# A nanobody against a Bradyrhizobium LexA family protein

The nanobody covered a largely helical surface of a LexA family protein from Bradyrhizobium, where aromatic and aliphatic side chains lay beside a few polar ones and stretches of loop. The target sequence may represent just one domain.

Target: MSQKSGARFTEKQGHYLAFIYTYSHMFGRPPAEADMRRHFGVSPPSVHQMIVTLERNGLIRRRADTPRSIEILVRPENLPILSWLGIKPSKSL

Starting nanobody: DVQLVESGGGLVQPGGSLRLSCAASGDISGFFFNGWYRQAPGKQRELVATIFPFMPPKYADSVKGRFTISRDNAKNTVYLQMNSLRPEDTAVYYCNAFRLISFYHGKSYWGQGTLVTVSS

A model of the two together, with the target as the first chain:
């Protein structure tokens, strides 16, 4: 029997993905690792390891030697952060 | 949950300044972003400024260089410093806090608004 999809990534991975998508939408380019380091308050090795994990798990694509090359591979439909940053403040759930 | 209360609105002459405050009833330091929106009579609500915990703030083009958003985590308060005010800045200003629940789900909290009138 078909079931609704569950999350295919952890809550922490989901927060990284949401940040990457939101940053990209707001500023027209992907975040650098330094942007993520500042946002999440974690060490450079911790950010790097998370990025490697997201890539290994098929959640992002990137070029390892190219800053700001992250491409999210998770579909962003109904991503609420973009809705709330627009002019539709009444869609709270 | 969180309740937001705006203050600092009022009547000001063109070229003047106001500082809006948004006091939160609970801890907002972990929220994904905070924002200020405004709605002028007969117009739709528009985003004015957004602040993130550790990303640069973003502003609507119409207010860049004149408005500054900031946050004081110790006071659970978000501010909007508005300088060089113009009649077109006249609007009700709303504070917003956005909590990310998961990649696909979040919740917005809104204040009731504070009126800013820029007129001679």
């Amino acid at each position: 029997m078909s079931q609704k999809s569950g999350a295919r990534f952890t809550e922490k991975q989901g927060h990284y993905l949401a940040f990457i998508y939101t940053y990209s939408h707001m500023f027209g380019r992907p975040p650098a690792e330094a942007d993520m380091r500042r946002h999440f308050g974690v060490s450079p090795p911790s950010v790097h390891q998370m990025i490697v994990t997201l890539e290994r798990n098929g959640l992002i694509r990137r070029r390892a030697d190219t800053p700001r090359s992250i491409e999210i591979l998770v579909r962003p439909e109904n991503l609420p952060i973009l809705s709330w940053l627009g002019i539709k403040p009444s869609k709270s759930l | 949950d969180v309740q937001l209360v705006e203050s600092g609105g009022g009547l000001v002459q063109p070229g003047g300044s106001l500082r809006l405050s948004c006091a939160a009833s609970g801890d907002i330091s972990g929220f994904f972003f905070n924002g200020w929106y405004r709605q002028a009579p007969g117009k739709q609500r528009e985003l004015v400024a957004t602040i993130f915990p550790f990303m640069p703030p973003k502003y609507a083009d119409s207010v860049k260089g004149r408005f500054t958003i900031s946050r004081d985590n110790a006071k659970n308060t978000v501010y909007l410093q508005m300088n060089s005010l113009r009649p077109e800045d006249t609007a009700v200003y709303y504070c917003n806090a956005f909590r990310l629940i998961s990649f696909y789900h979040g919740k917005s909290y809104w204040g009731q608004g504070t009126l800013v009138t820029v007129s001679s």

Numbering is sequential along each chain and follows no antibody scheme. At the start, the binder's CDR1 lay against target Phe19, Thr22 and the segment from Ile81 to Leu85. CDR2 covered target Tyr23, Met26, Phe27, Arg38 and His39, while CDR3 reached Trp84 and the area around Ala18.

All structures and binding effects here were computed, not measured, and may be mistaken. Each trial edited the binder and was compared with the reference, the best design up to that point.

## 1. Phe103 to Trp

Changing Phe103 to Trp in CDR3 gave a poorer predicted binder. The phenyl ring had sat in a hydrophobic pocket formed by target Phe9, Gly14, Leu17, Ala18, Val74 and Leu79. The variant could not be placed reliably, so whether the larger indole fitted remained unclear. The starting design stayed the reference.

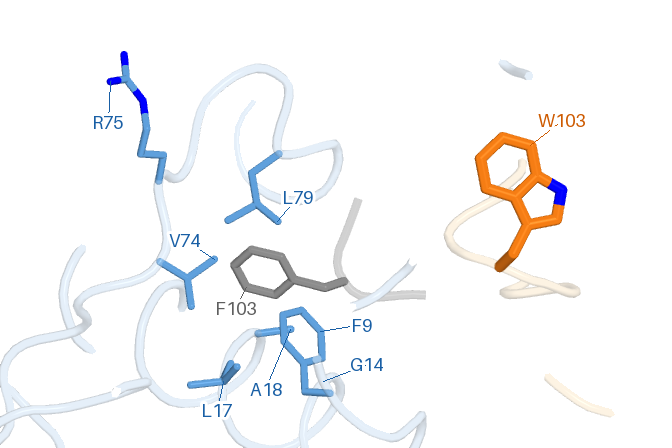
Phe103 to Trp, overlaid on the earlier pose near target Phe9, Leu17, Ala18 and Val74, with the old side chain gray, the new one orange and target residues blue. These views use one predicted model apiece and draw its polar contacts as dashes; the text counts only contacts that most of the models share.

## 2. Phe54 to Gly, Ser102 to Thr, His105 to Ser

With Phe54 to Gly in CDR2, and Ser102 to Thr and His105 to Ser in CDR3, predicted binding was stronger. Phe54 had rested against target Arg38 and His39. Gly54 instead hydrogen-bonded to Arg38 through its backbone, and binder Pro53 did likewise with His39, suggesting that this polar edge suited a close main-chain approach. Binder Phe32 also gained target Ala18, while positions 102 and 105 only grazed the surface. The credit could not be divided, and all three edits entered the reference.

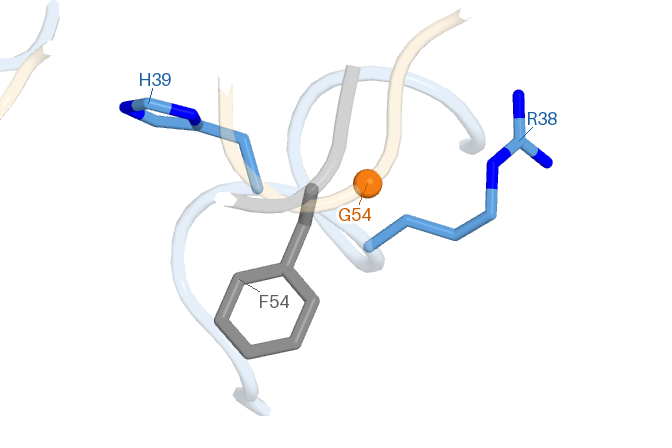
Phe54 to Gly beside target Arg38 and His39.

## 3. Phe103 to Trp

On the new reference, Phe103 to Trp again weakened predicted binding. Phe103 had occupied the same target pocket, and the variant once more lacked a dependable pose. The preceding edits had not made the bigger ring acceptable, and Phe stayed.

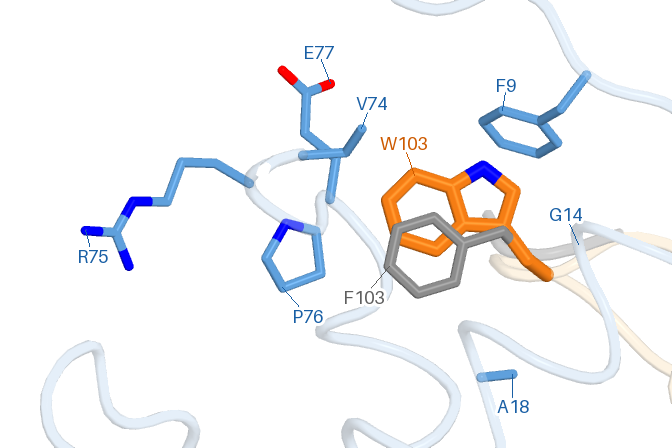
Phe103 to Trp near target Phe9, Gly14, Ala18 and Val74.

## 4. Gly106 to Ala

Gly106 to Ala in CDR3 produced a much poorer predicted binder and was dropped. The glycine had only brushed target Trp84, so lost contacts hardly explained the unresolved pose that followed. Glycine allows backbone angles that other residues resist, and the loop may have depended on them.

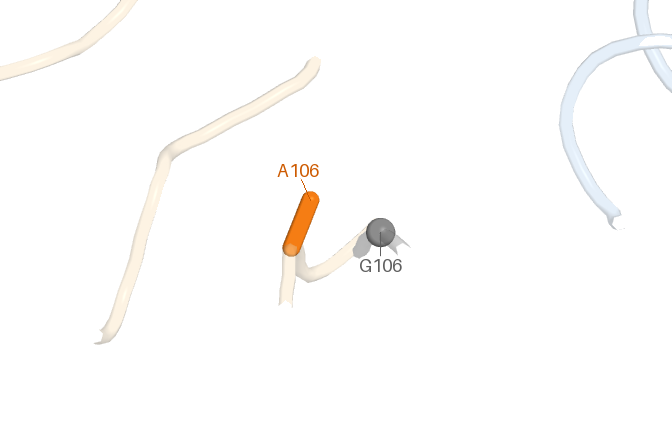
Gly106 to Ala, overlaid on the earlier pose, with no target residue near enough to draw.

## 5. Lys58 to Tyr

Predicted binding was far weaker after Lys58 to Tyr in CDR2. The lysine had hydrogen-bonded to the backbone of target Met26 and leaned on Met26 and Phe27. With Tyr, no trustworthy arrangement emerged to show what had failed. The reference kept its lysine.

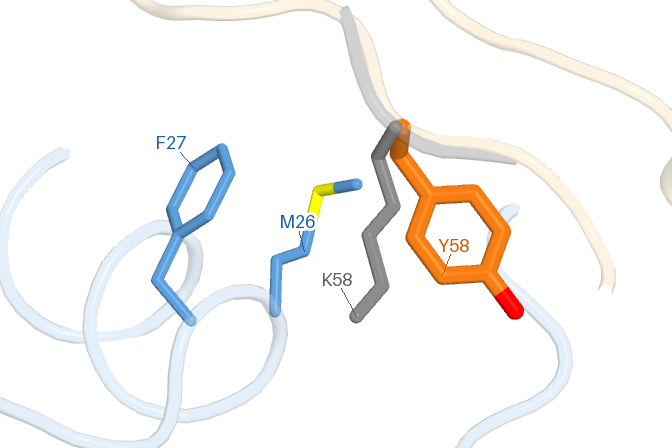
Lys58 to Tyr, overlaid on the earlier pose beside target Met26 and Phe27.

## 6. Ser108 to Gln

Ser108 to Gln in CDR3 left predicted binding about level. Gln stayed against target Trp84 but lost the serine's hydrogen bond to it. Elsewhere, binder Thr50 gained target Leu85, binder Tyr104 gained target Lys4 and Pro76, and binder Phe103 lost target Leu79. Either the hydrogen bond mattered little or the gains offset it. The edit was not kept.

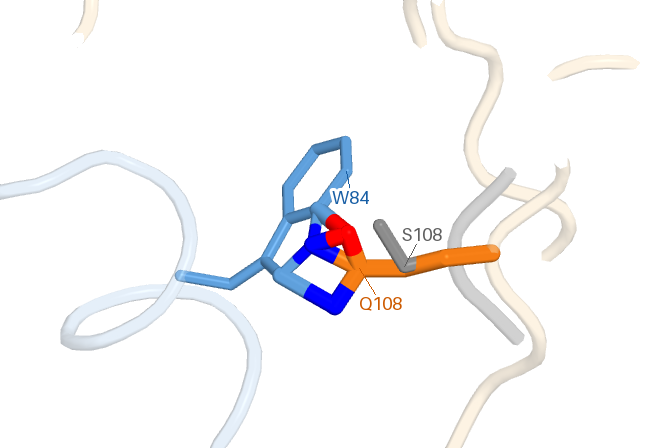
Ser108 to Gln next to target Trp84.

## 7. Pro53 to Arg, Met55 to Gly, Ile101 to Asp

Pro53 to Arg and Met55 to Gly in CDR2, together with Ile101 to Asp in CDR3, made a better predicted binder. Arg53 and Asp101 preserved backbone hydrogen bonds to target His39 and His15, respectively, bonds that need no particular side chain.

Gly55 gave up the methionine's contacts with target Phe19, Tyr23 and Phe27, but binder Phe52 now reached Tyr23 and Phe27, and binder Pro56 reached Tyr23. Removing Met may have let its neighbors settle onto this aromatic patch, although no edit was isolated. All three were carried forward.

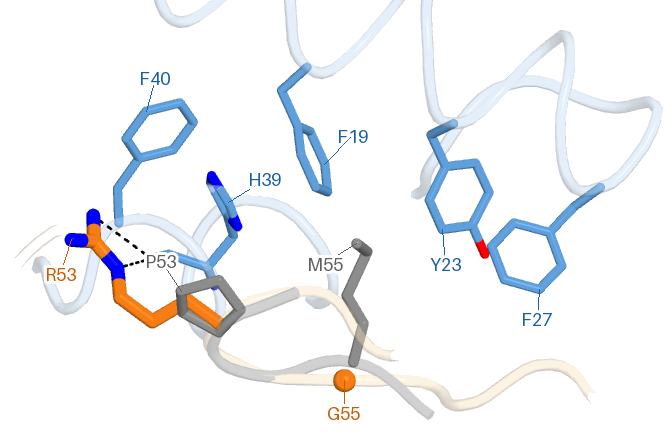
Pro53 to Arg and Met55 to Gly near target Phe19, Tyr23, Phe27 and His39.

## 8. Gly54 to Arg, Phe103 to Thr, Tyr104 to Ile

Combining Gly54 to Arg, Phe103 to Thr and Tyr104 to Ile made predicted binding much weaker. In the reference, Gly54 skimmed target Arg38 and His39, Phe103 filled its pocket, and Tyr104 lay against target Phe9. The variant found no convincing placement. A small polar Thr could have underfilled the pocket, or Arg54 could have repelled target Arg38. None of the edits was retained.

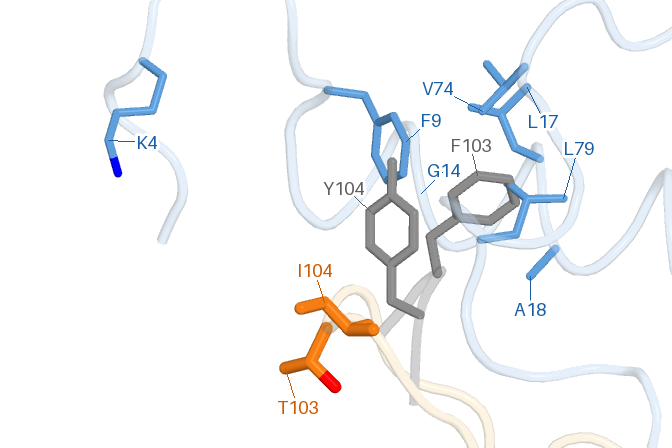
Tyr104 to Ile and Phe103 to Thr near target Phe9, Leu17, Ala18 and Val74.

## 9. Asp101 to Trp, Phe103 to Leu, Ser108 to Leu

The CDR3 edits Asp101 to Trp, Phe103 to Leu and Ser108 to Leu yielded a far poorer predicted binder, and were discarded. Asp101 had made a backbone hydrogen bond to target His15, and Ser108 had lightly touched target Trp84. The new pose was too uncertain to read. Leu103 lacked the flat ring that had spanned the pocket, but added bulk at the other two positions could equally have been responsible.

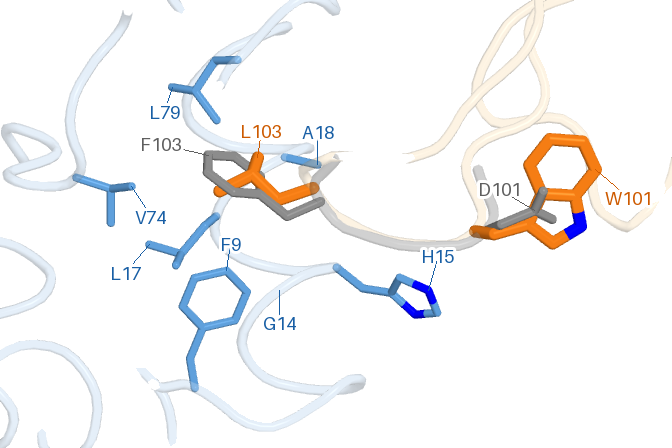
Phe103 to Leu and Asp101 to Trp near target Phe9, His15, Leu17 and Ala18.

## 10. Phe32 to Gln

Phe32 to Gln in CDR1 weakened predicted binding. The ring had bridged target Ala18, Phe19, Thr22, His39 and Ile81, whereas Gln held only His39. The binder shifted: its Phe33 left target Leu85 for Phe19, Thr22 and Tyr23, and its Phe52 lost target Thr22 and Met26. A polar amide seemed unable to anchor this mostly nonpolar hollow, and Phe32 remained.

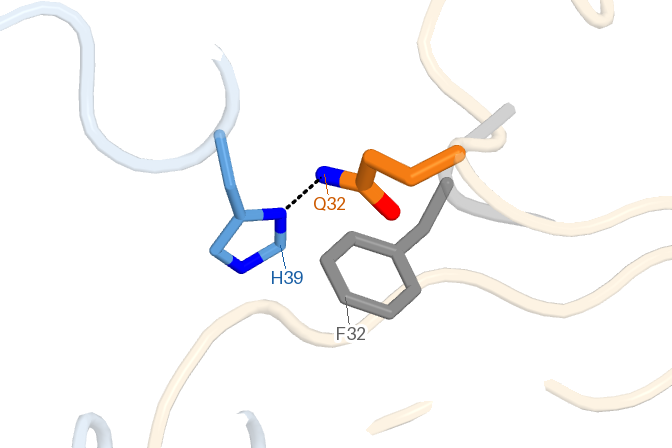
Phe32 to Gln beside target His39, with the old binder overlaid on the new pose.

## 11. Phe32 to Met, Phe52 to His, Ser105 to Trp

A poorer predicted binder came from Phe32 to Met, Phe52 to His and Ser105 to Trp, one edit in each CDR. Met32 lost target Ala18 and Ile81. His52 hydrogen-bonded to target His39 and reached Asp35 but let go of Thr22 and Met26, while Trp105 added contact with target Trp84. The pose moved, again taking binder Phe33 off target Leu85. The new contacts apparently did not make up for the two phenyl rings, and the reference stood.

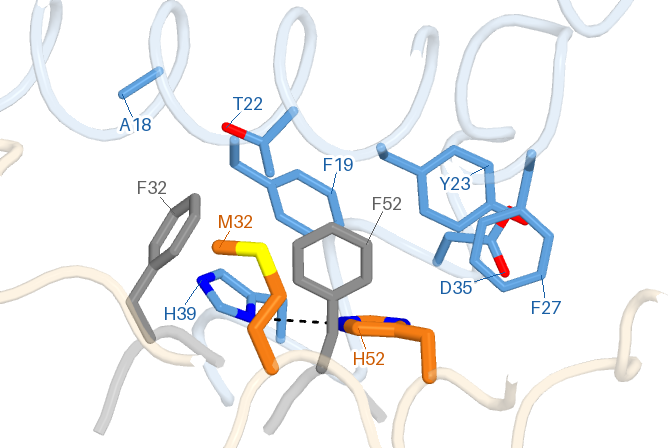
Phe52 to His and Phe32 to Met among target Phe19, Thr22, Tyr23, Asp35 and His39.

## 12. Pro57 to Val, Asn96 to Asp, Tyr104 to Ile

Predicted binding fell with Pro57 to Val in CDR2 plus Asn96 to Asp and Tyr104 to Ile in CDR3. Position 57 still only grazed target Phe27, and position 96 had no stable target contact in either form. Ile104 lost the tyrosine's contact with target Phe9 and merely skimmed Pro80, while binder Phe52 lost target His39. Those losses were plausible causes, though the new charge at 96 might have acted indirectly. The set was dropped.

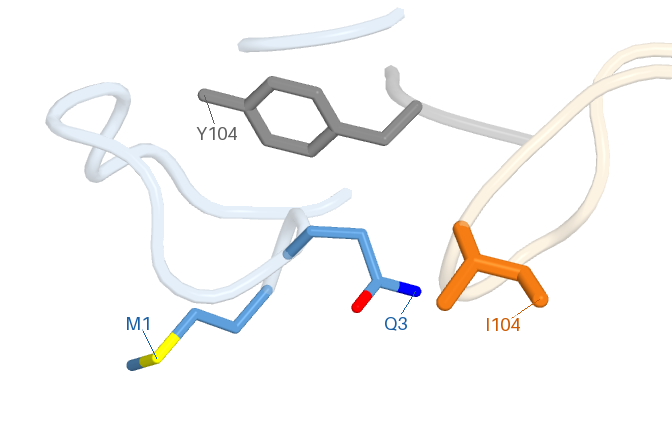
Tyr104 to Ile near target Met1 and Gln3, with the old binder overlaid on the new pose.

## 13. Gly54 to Thr

Gly54 to Thr alone made predicted binding far weaker. Glycine had only slight contact with target Arg38 and His39, yet its replacement left the binder's position undetermined. Since the starting design had accommodated Phe here, size alone was an unlikely cause. The remodelled CDR2 may have needed a backbone shape that branched Thr disfavors. Gly54 was retained.

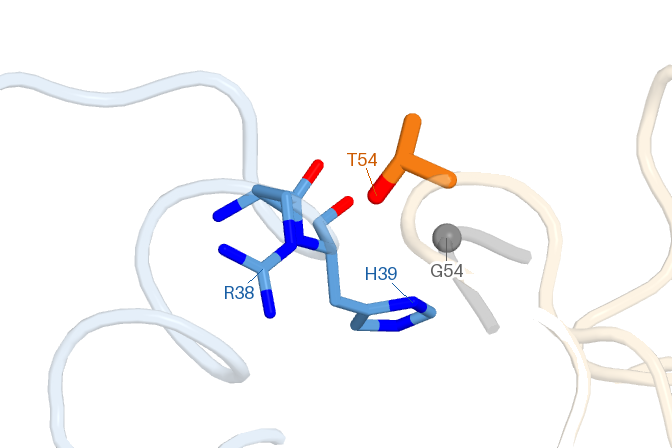
Gly54 to Thr beside target Arg38 and His39.

## 14. Gly106 to Lys

Gly106 to Lys gave a much poorer predicted binder. The faint contact with target Trp84 gave way to a complex that could not be modelled with confidence. Small neutral Ala and long charged Lys had now fared alike, which pointed to a need for glycine's flexibility or lack of bulk. The reference was unchanged.

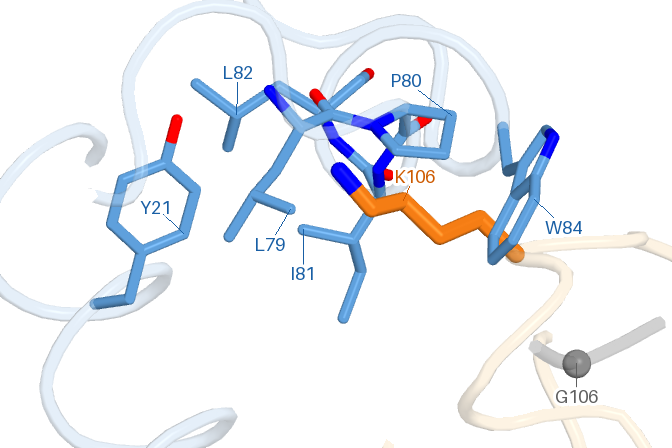
Lys in place of Gly106, overlaid on the earlier pose near target Pro80, Ile81 and Trp84.

## 15. Lys58 to Tyr

This time Lys58 to Tyr strengthened predicted binding, and it joined the reference. Tyr gave up the hydrogen bond to the backbone of target Met26 but stayed against Met26 and Phe27, good partners for an aromatic ring. Binder framework residue Tyr37 also gained contact with target Leu85. The three edits of trial 7 were all that separated this variant from that of trial 5, so the changes at 53 and 55 may have let CDR2 accommodate the ring.

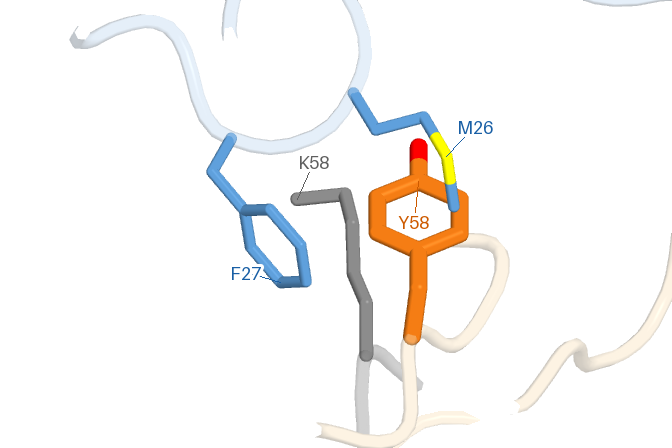
Lys58 to Tyr beside target Met26 and Phe27.

## 16. Pro56 to Ile

Pro56 to Ile in CDR2 made a better predicted binder and became the reference. Pro had contacted target Tyr23 and Phe27, while Ile kept Phe27 and extended to Asp35 and Arg38. The backbones of binder Gly54 and Gly55 now hydrogen-bonded to Arg38. In exchange, binder Arg53 lost its bond to target His39, binder Phe52 lost target Tyr23, and binder Phe33 lost target Met26. Removing the proline constraint probably let the loop turn toward Arg38 while preserving hydrophobic cover on Phe27.

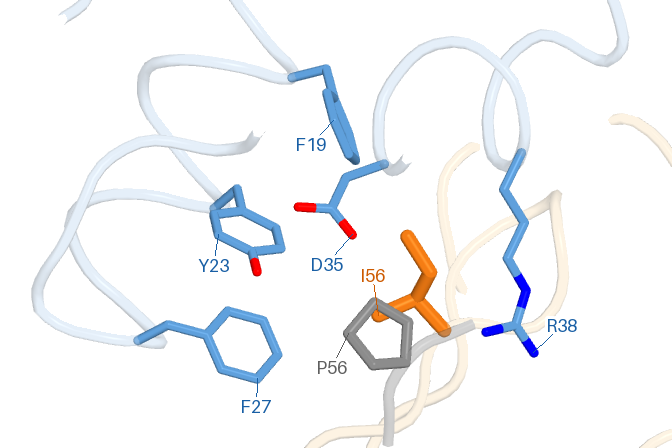
Pro56 to Ile among target Tyr23, Phe27, Asp35 and Arg38.

## 17. Thr50 to Leu

Predicted binding was essentially unchanged by Thr50 to Leu in CDR2. Both residues rested on target Met26, so the larger hydrophobic side chain found no new partner. Binder Tyr104 gained target Asn78, and binder Phe98 lost target Ile81. Thr50 stayed in the reference.

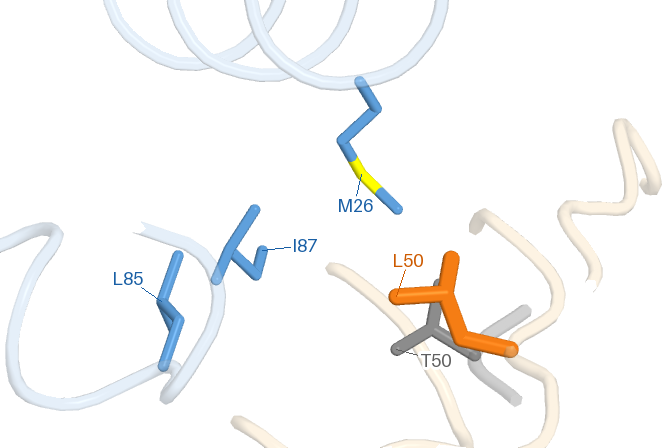
Thr50 to Leu near target Met26, Leu85 and Ile87.

## 18. Phe32 to His

With Phe32 to His, predicted binding was much weaker, and the edit was rejected. No reliable pose remained once the phenyl ring had left the hollow between target Ala18, Phe19, Thr22, His39 and Ile81. His is aromatic but smaller and more polar, so, taken with Gln and Met, it suggested a need for both ring shape and hydrophobicity.

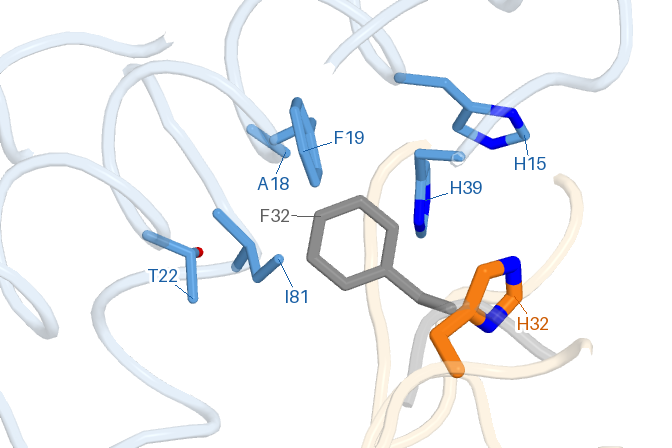
Phe32 to His among target Ala18, Phe19, Thr22, His39 and Ile81.

## 19. Phe33 to Leu, Pro57 to Ile, Phe103 to Trp

Phe33 to Leu, Pro57 to Ile and Phe103 to Trp together gave a comparable predicted binder. Leu33 kept target Leu85 and added Met26, and Ile57 remained marginal to target Phe27. Trp103 contacted the same pocket residues as Phe had. Binder Ile56 gained target Phe19, while binder Leu100 lost target Ala18. The pocket could therefore hold an indole, though whether earlier or accompanying edits permitted this was unclear. The set was not adopted.

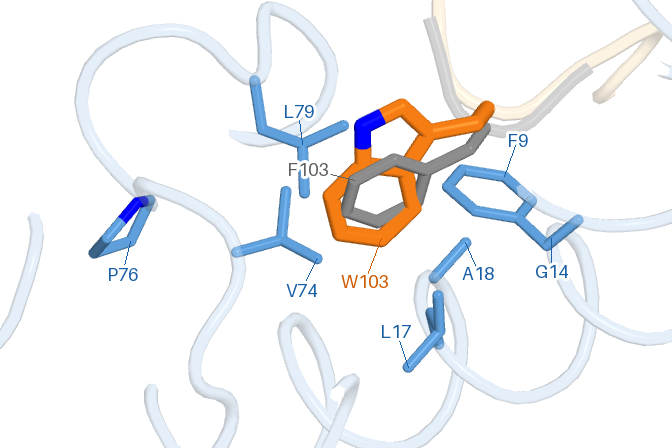
Phe103 to Trp among target Phe9, Gly14, Leu17, Ala18, Val74 and Leu79.

## The resulting design

The best design came from trial 16. It carried Pro53 to Arg, Phe54 to Gly, Met55 to Gly, Pro56 to Ile, Lys58 to Tyr, Ile101 to Asp, Ser102 to Thr and His105 to Ser. It was a far better predicted binder than the start, with moderate confidence in its modelled interface.

Final nanobody: DVQLVESGGGLVQPGGSLRLSCAASGDISGFFFNGWYRQAPGKQRELVATIFRGGIPYYADSVKGRFTISRDNAKNTVYLQMNSLRPEDTAVYYCNAFRLDTFYSGKSYWGQGTLVTVSS

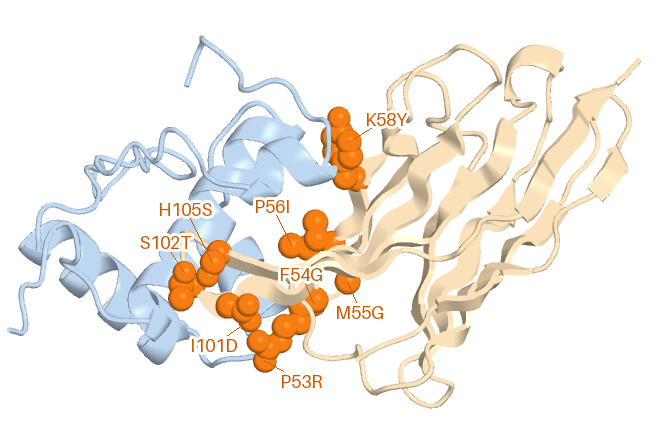
The whole final complex, with the target pale blue, the binder pale orange and side chains that differ from the start as orange spheres.

## What this target wanted

The predictions favored two aromatic anchors on the binder: Phe32 in the hollow by target Phe19 and Thr22, and Phe103 in the pocket by target Phe9 and Leu17. Trp103 was tolerated in only one setting and brought no gain. Binder Phe52 on target Phe19 and Met26, and Tyr104 on target Phe9, also appeared worth keeping, though they were replaced only alongside other edits.

In CDR2, the predictions favored Gly54 and Gly55 offering backbone to target Arg38, with hydrophobic Ile56 and Tyr58 covering target Phe27. Tyr58 helped only after the trial 7 edits. Binder Phe33, Tyr37, Leu47 and Phe98 supplied nonpolar contact along the target from Ile81 to Ile87, while Leu100 and the backbone of Asp101 met target His15.

The changes to avoid were polar residues at binder position 32 and replacements for Gly54 or Gly106, which were costly in the predictions despite those glycines' slight contacts. Smaller, nonaromatic residues at 103 appeared only in much poorer predicted binders, and extra bulk at 50 or 108 offered no predicted benefit.